Q: What surface does this nanobody cover on its target, the Caulobacteraceae plasmid stabilization protein ParE?

Target: MRRLEIARKARRDIDHLLWESQKLHGPRAAERYQRLISVAFSDLRSDPACPTSRPGEIGDLRLYALRVPARRLKGADRVSAPPHVVAYRFDDDRVMILRLLHEAMDLPDHLRLAASAEDGEA

Starting nanobody: QVQLQESGGGLVQAGGSLRLSCAASGTTDDINTMGWYRQAPGKEREFVATIYEVGSTYYADSVKGRFTISRDNAKNTVYLQMNSLKPEDTAVYYCAVNLLLSPEGAYWGQGTQVTVSS

In silico complex, binder last:
Amino acid sequence: MRRLEIARKARRDIDHLLWESQKLHGPRAAERYQRLISVAFSDLRSDPACPTSRPGEIGDLRLYALRVPARRLKGADRVSAPPHVVAYRFDDDRVMILRLLHEAMDLPDHLRLAASAEDGEA
Amino acid sequence: QVQLQESGGGLVQAGGSLRLSCAASGTTDDINTMGWYRQAPGKEREFVATIYEVGSTYYADSVKGRFTISRDNAKNTVYLQMNSLKPEDTAVYYCAVNLLLSPEGAYWGQGTQVTVSS
Repeated sequence: MRRLEIARKARRDIDHLLWESQKLHGPRAAERYQRLISVAFSDLRSDPACPTSRPGEIGDLRLYALRVPARRLKGADRVSAPPHVVAYRFDDDRVMILRLLHEAMDLPDHLRLAASAEDGEA
Repeated sequence: QVQLQESGGGLVQAGGSLRLSCAASGTTDDINTMGWYRQAPGKEREFVATIYEVGSTYYADSVKGRFTISRDNAKNTVYLQMNSLKPEDTAVYYCAVNLLLSPEGAYWGQGTQVTVSS
């Protein structure tokens, strides 16, 4: 299993995300969201090229939506409709977590790049 | 396995102060979240305060302005400074931590008794 490395910006993203979840939805919700993030990181360590992740359209960046592992969390562990995406890259030795982004706020640049790439590439 | 060692509990008069400490050991993984919970006799365990790795904090309404959570990441230790204590703060206080790289959930301390007399 590859090592997991977490960039400082990603650590700040996680900090703010969990704080906001606790503020808006209470400590149980924040705890569930934290577990979801840990499950997502475990998934990426096991298979960083998994079919449920996708290229991020910038270099070797990839995107893994938290709604993917959320489908496996049930009952007391359930997280409803998580809106965040893990931006990461990997090599043979490690998975590098770069950001955790809200899909509504940070995807416009990726959507513009995706549209340009589809026009020009096979 | 993660081990949590709590200290600083005791008996104090109303209006007094106590400082709780909880040191985590047995892991080299980053501790993402550290927090305090409490349980009074006959009641469910309730949230007190959380501090996140980069320093964001959140407090239960019942303790805001009186309690301060802090952490020393070099020592993997979380603190709870409890000022202006009231008899209703009487409870067993539990430390809890989450490891960012472990999906198994929170690790809990054994608890330390805080008793606030009138």

A: A mostly helical face, with charged residues such as Arg11, Asp15 and Glu31 and hydrophobic ones such as Trp19, Phe41 and, on a strand, Ile6. Numbering is sequential along each chain. All structures and binding outcomes here are computed, not measured.

Q: What do the nanobody substitutions threonine 57 to serine in CDR2, and leucine 100 to serine and serine 102 to glycine in CDR3, do?

A: Predicted binding is greatly reduced, with no reliable pose. Leu100 normally rests against the target's Ile6 and Phe41, which a small polar serine probably cannot cover, though any of the three could contribute.

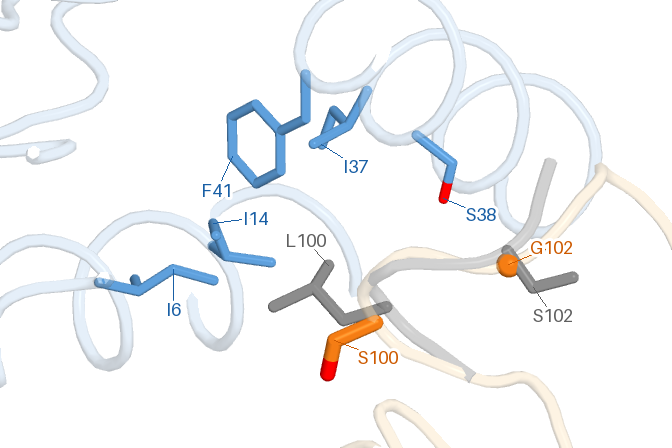
Leucine 100 to serine and serine 102 to glycine, overlaid on the earlier pose near target Ile6 and Phe41, with old side chains gray, new ones orange and target residues blue. Throughout, dashed lines are the polar contacts of just the one model drawn; a bond that most other predictions lack is treated as absent in the text.

Q: And tyrosine 58 to phenylalanine in CDR2, with leucine 100 to valine and proline 103 to histidine in CDR3?

A: This mutant is inferior by the score. Phe58 and His103 preserve their predecessors' contacts, but the shorter Val100 no longer reaches the target's Ile6, a possible cause.

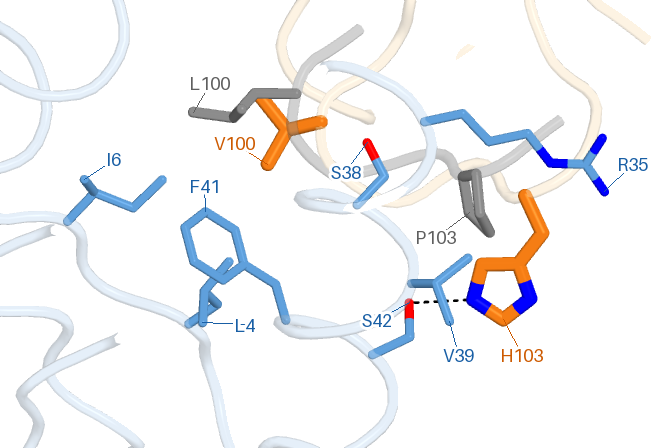
Leucine 100 to valine and proline 103 to histidine beside target Ile6, Ser38 and Phe41.

Q: Tyrosine 58 to arginine, with leucine 100 to isoleucine?

A: Binding is far less likely, by the model, and no dependable pose emerges. Arginine replaces a ring lying against the target's Trp19, Gln22 and Lys23, and might repel that lysine; isoleucine's different branching could also matter.

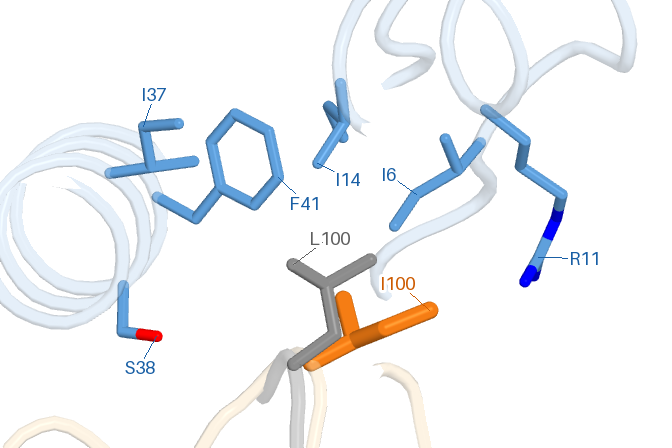
Leucine 100 to isoleucine near target Ile6 and Phe41.

Q: What about aspartate 30 to phenylalanine and threonine 33 to serine in CDR1, plus proline 103 to tyrosine?

A: Predicted binding is weaker. Phe30 reaches the target's Ile6 but gives up a salt bridge to Arg11, and Ser33 loses the hydrogen bond to Gln34. Tyr103 leans on target Arg35, abandoning Ser38 and Val39.

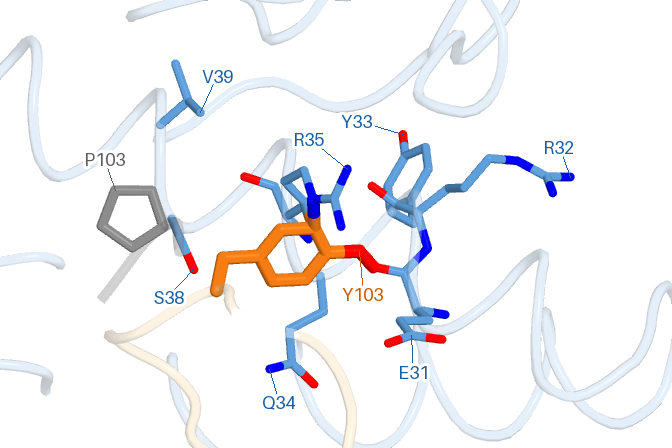
Proline 103 to tyrosine beside target Arg35, Ser38 and Val39.

Q: Tyrosine 52 to glycine in CDR2, and leucine 101 to arginine in CDR3?

A: Predicted binding is much weaker, and the placement uncertain. Glycine removes a ring that touches the target's Asp15, Leu18 and Trp19 and hydrogen-bonds to Gln22, probably leaving a gap. Arginine also brings charge where leucine meets target Leu4.

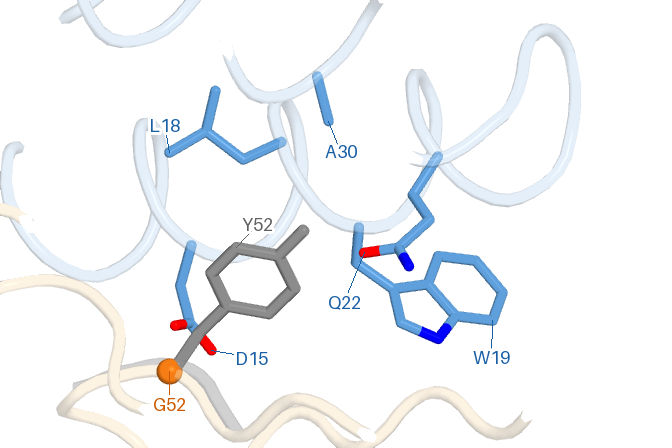
Tyrosine 52 to glycine, overlaid on the earlier pose near target Leu18, Trp19 and Gln22.

Q: Glutamate 53 to tyrosine in CDR2, and alanine 106 to lysine in CDR3?

A: Predicted binding is improved, and this becomes the working design. Tyr53 loses a salt bridge to the target's Arg11 but still lies against it. Lys106 forms one with target Glu31, which alanine only grazes. Either substitution could be responsible.

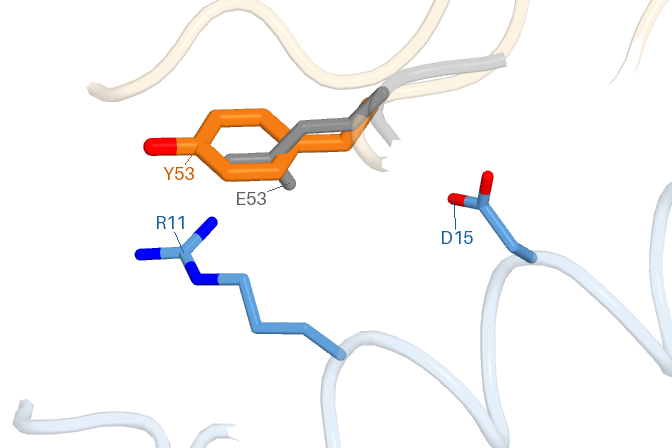
Glutamate 53 to tyrosine beside target Arg11 and Asp15.

Q: From there, tyrosine 53 to alanine, with glutamate 104 to leucine and glycine 105 to tyrosine in CDR3?

A: The mutant is far inferior by the score. Tyr105 gains a hydrogen bond to the target's Glu31, but Leu104 finds no steady partner, and both Ala53 and its neighbour Val54 lose touch with target Arg11. Uncovering that arginine may be costly.

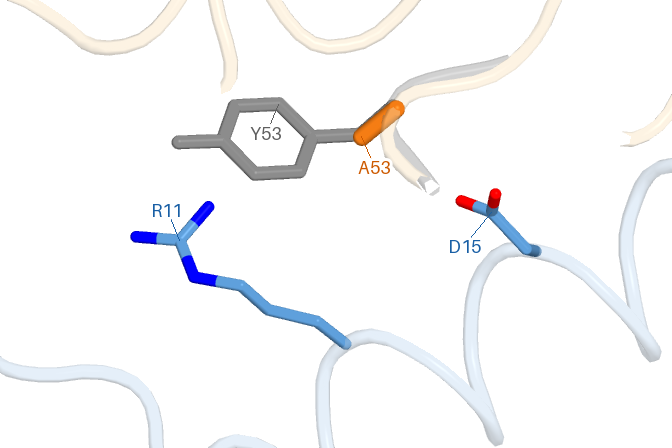
Tyrosine 53 to alanine beside target Arg11 and Asp15.

Q: Threonine 50 to phenylalanine in CDR2, and tyrosine 53 to arginine?

A: Predicted binding is sharply reduced, without a trustworthy pose. Arg53 would face the target's like-charged Arg11, and phenylalanine may crowd the spot where Thr50 brushes target Gln22.

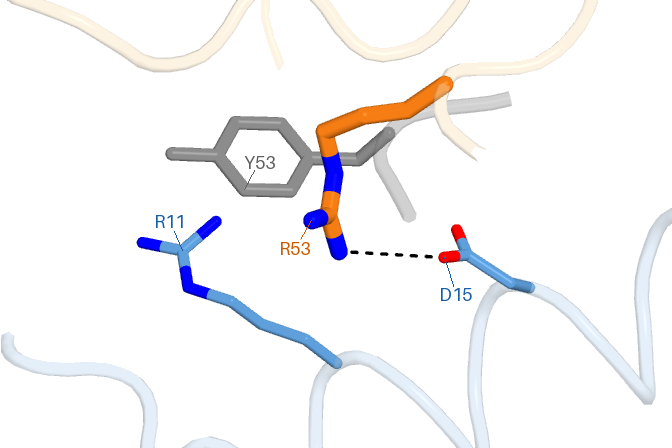
Tyrosine 53 to arginine near target Arg11 and Asp15.

Q: How about aspartate 30 to glutamate, and serine 56 to aspartate in CDR2?

A: It is less likely to bind, by the model. Glu30 keeps the salt bridge to the target's Arg11. Asp56, however, loses serine's contact with Trp19 and puts negative charge beside target Asp15, suggesting repulsion. The nanobody's Lys106 also loses its salt bridge.

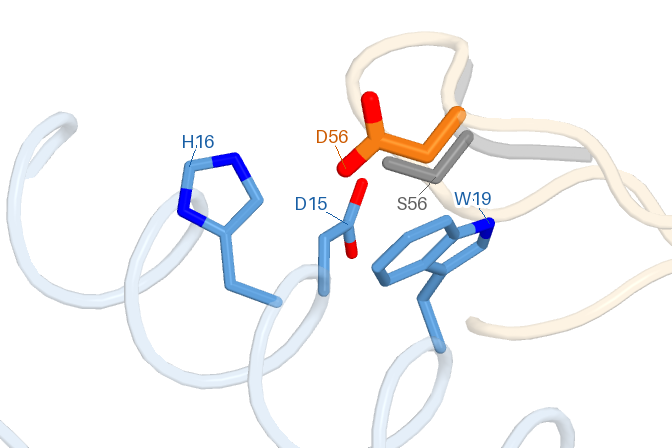
Serine 56 to aspartate beside target Asp15 and Trp19.

Q: Leucine 100 to tyrosine alone?

A: Predicted binding is stronger, so Tyr100 joins the working design. It keeps leucine's contacts with the target's Ile6 and Phe41 and the backbone hydrogen bond to Ser38, while reaching Arg11 and Ile14. The larger ring appears to fill this largely hydrophobic patch better.

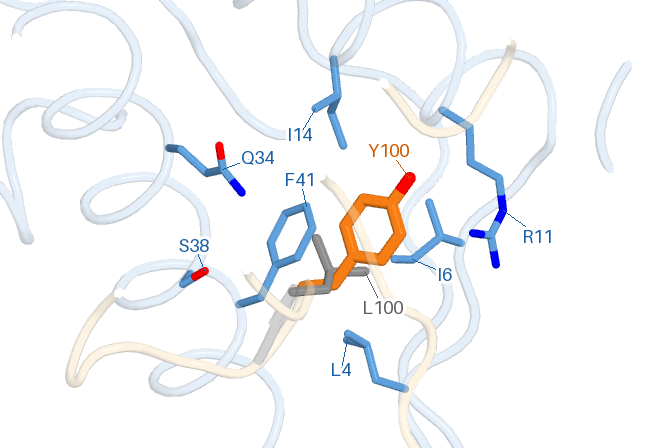
Leucine 100 to tyrosine among target Ile6, Arg11, Ile14 and Phe41.

Q: Threonine 50 to alanine, serine 102 to glycine and lysine 106 to tryptophan?

A: The model finds binding much less likely and cannot place the mutant reliably. Tryptophan cannot form lysine's salt bridge to the target's Glu31. The other two positions hardly touch the target, though glycine might loosen CDR3.

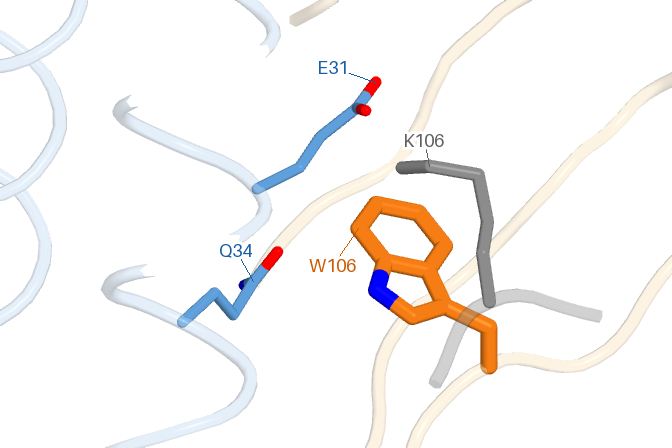
Lysine 106 to tryptophan near target Glu31 and Gln34.

Q: Valine 54 to leucine and serine 56 to asparagine, both in CDR2?

A: Predicted binding is essentially unchanged, and the working design stays. Leu54 meets the target's Arg11, Arg12 and Asp15 as valine does, and neutral Asn56 keeps serine's contact with Trp19.

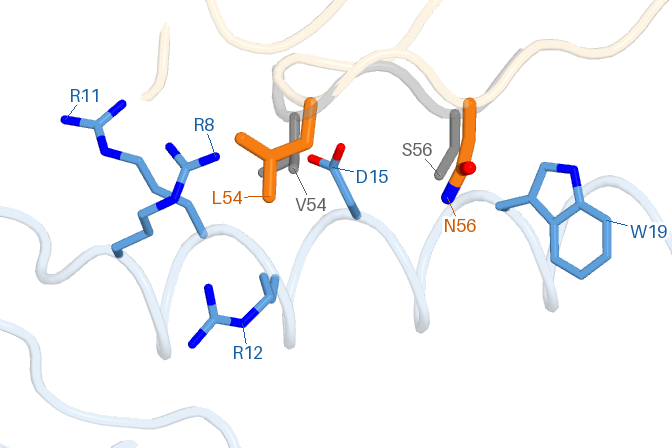
Valine 54 to leucine and serine 56 to asparagine beside target Arg12, Asp15 and Trp19.

Q: Threonine 33 to valine, valine 54 to leucine and, in CDR3, asparagine 98 to glutamine?

A: This mutant is superior by the score, and all three are carried forward. Val33 trades a hydrogen bond for packing against the target's Gln34, which nanobody Asn32 now hydrogen-bonds. The longer Gln98 shifts its hydrogen bond from Gln34 to target Glu31's backbone. Leu54 covers the same residues as valine but loses a backbone hydrogen bond. Their individual effects cannot be separated.

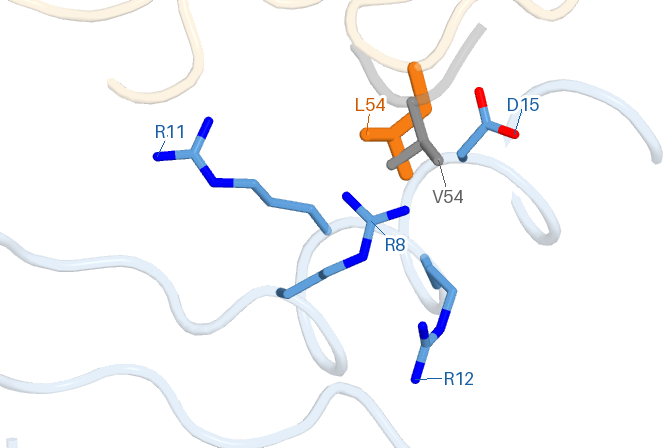
Valine 54 to leucine beside target Arg11, Arg12 and Asp15.

Q: Threonine 50 to glutamine, tyrosine 100 to asparagine and glycine 105 to glutamate?

A: Predicted binding is far weaker, with no convincing pose. Asparagine removes the ring covering the target's Ile6, Arg11 and Ile14, a plausible cause. Gln50 may also disturb the hydrogen bond Thr50 now makes to target Gln22, and Glu105 adds bulk and charge.

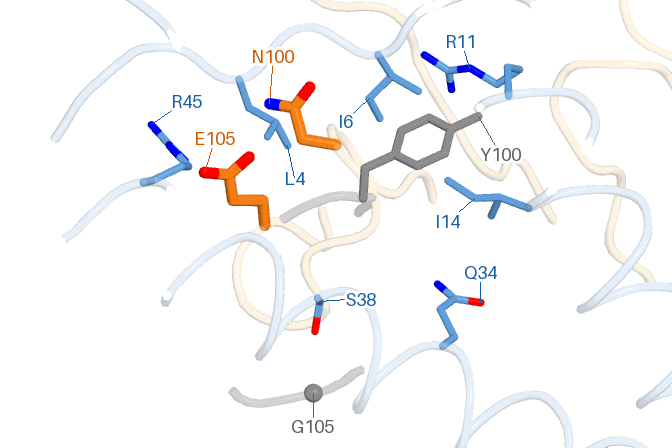
Tyrosine 100 to asparagine and glycine 105 to glutamate near target Ile6, Arg11 and Ile14.

Q: Tyrosine 58 to glutamate, with leucine 101 to serine?

A: Predicted binding is reduced. Glu58 hydrogen-bonds to the target's Trp19 but loses the ring's contact with Lys23. Ser101 leaves target Leu4 and hydrogen-bonds to Arg45.

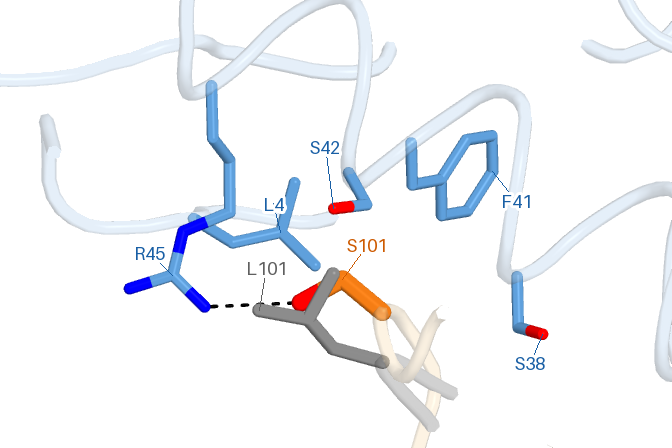
Leucine 101 to serine near target Leu4, Phe41 and Arg45.

Q: And leucine 101 to serine by itself?

A: Predicted binding is about the same, so Leu101 stays. Serine gives up packing against the target's Leu4, Phe41, Ser42 and Arg45, perhaps offset by its hydrogen bond to Arg45 and a new salt bridge there from nanobody Asp29. This points to Glu58 as the previous mutant's liability.

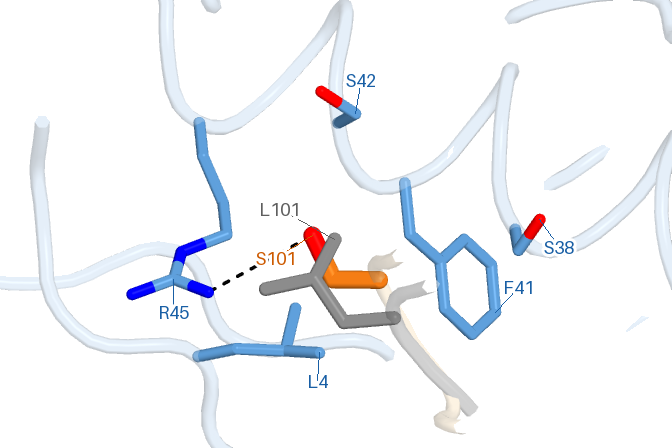
Leucine 101 to serine beside target Leu4, Ser42 and Arg45.

Q: Which design is best overall?

A: The working design with Val33, Tyr53, Leu54, Gln98, Tyr100 and Lys106. Its predicted binding is much stronger than the starting nanobody's, and its interface is modelled with confidence.

Final nanobody: QVQLQESGGGLVQAGGSLRLSCAASGTTDDINVMGWYRQAPGKEREFVATIYYLGSTYYADSVKGRFTISRDNAKNTVYLQMNSLKPEDTAVYYCAVQLYLSPEGKYWGQGTQVTVSS

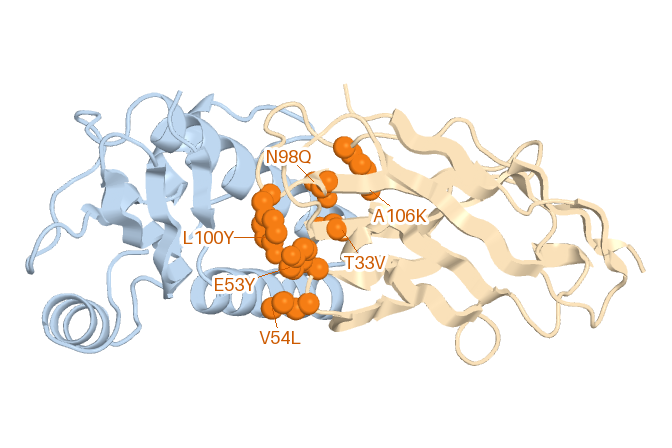
The final complex, with the target pale blue, the nanobody pale orange and substituted side chains as orange spheres.

Q: What does this target want from a binder?

A: The predictions favor a large aromatic at nanobody position 100, covering the target's Ile6, Arg11 and Ile14; this is the only gain isolated to one substitution. Combined substitutions suggest tyrosines at 52, 53 and 58 along the helix from target Arg11 to Lys23, lysine at 106 opposite Glu31, and valine at 33 with glutamine at 98 around Gln34. The favored designs also keep Asp30 paired with target Arg11, Thr50 by Gln22 and Pro103 against Ser38 and Val39. Positions 54 and 101 appear more tolerant.

The predictions argue against small side chains at 52, 53 or 100, charge at 58, and like charges facing the target's Arg11 or Asp15, although those warnings all come from mutants with several substitutions.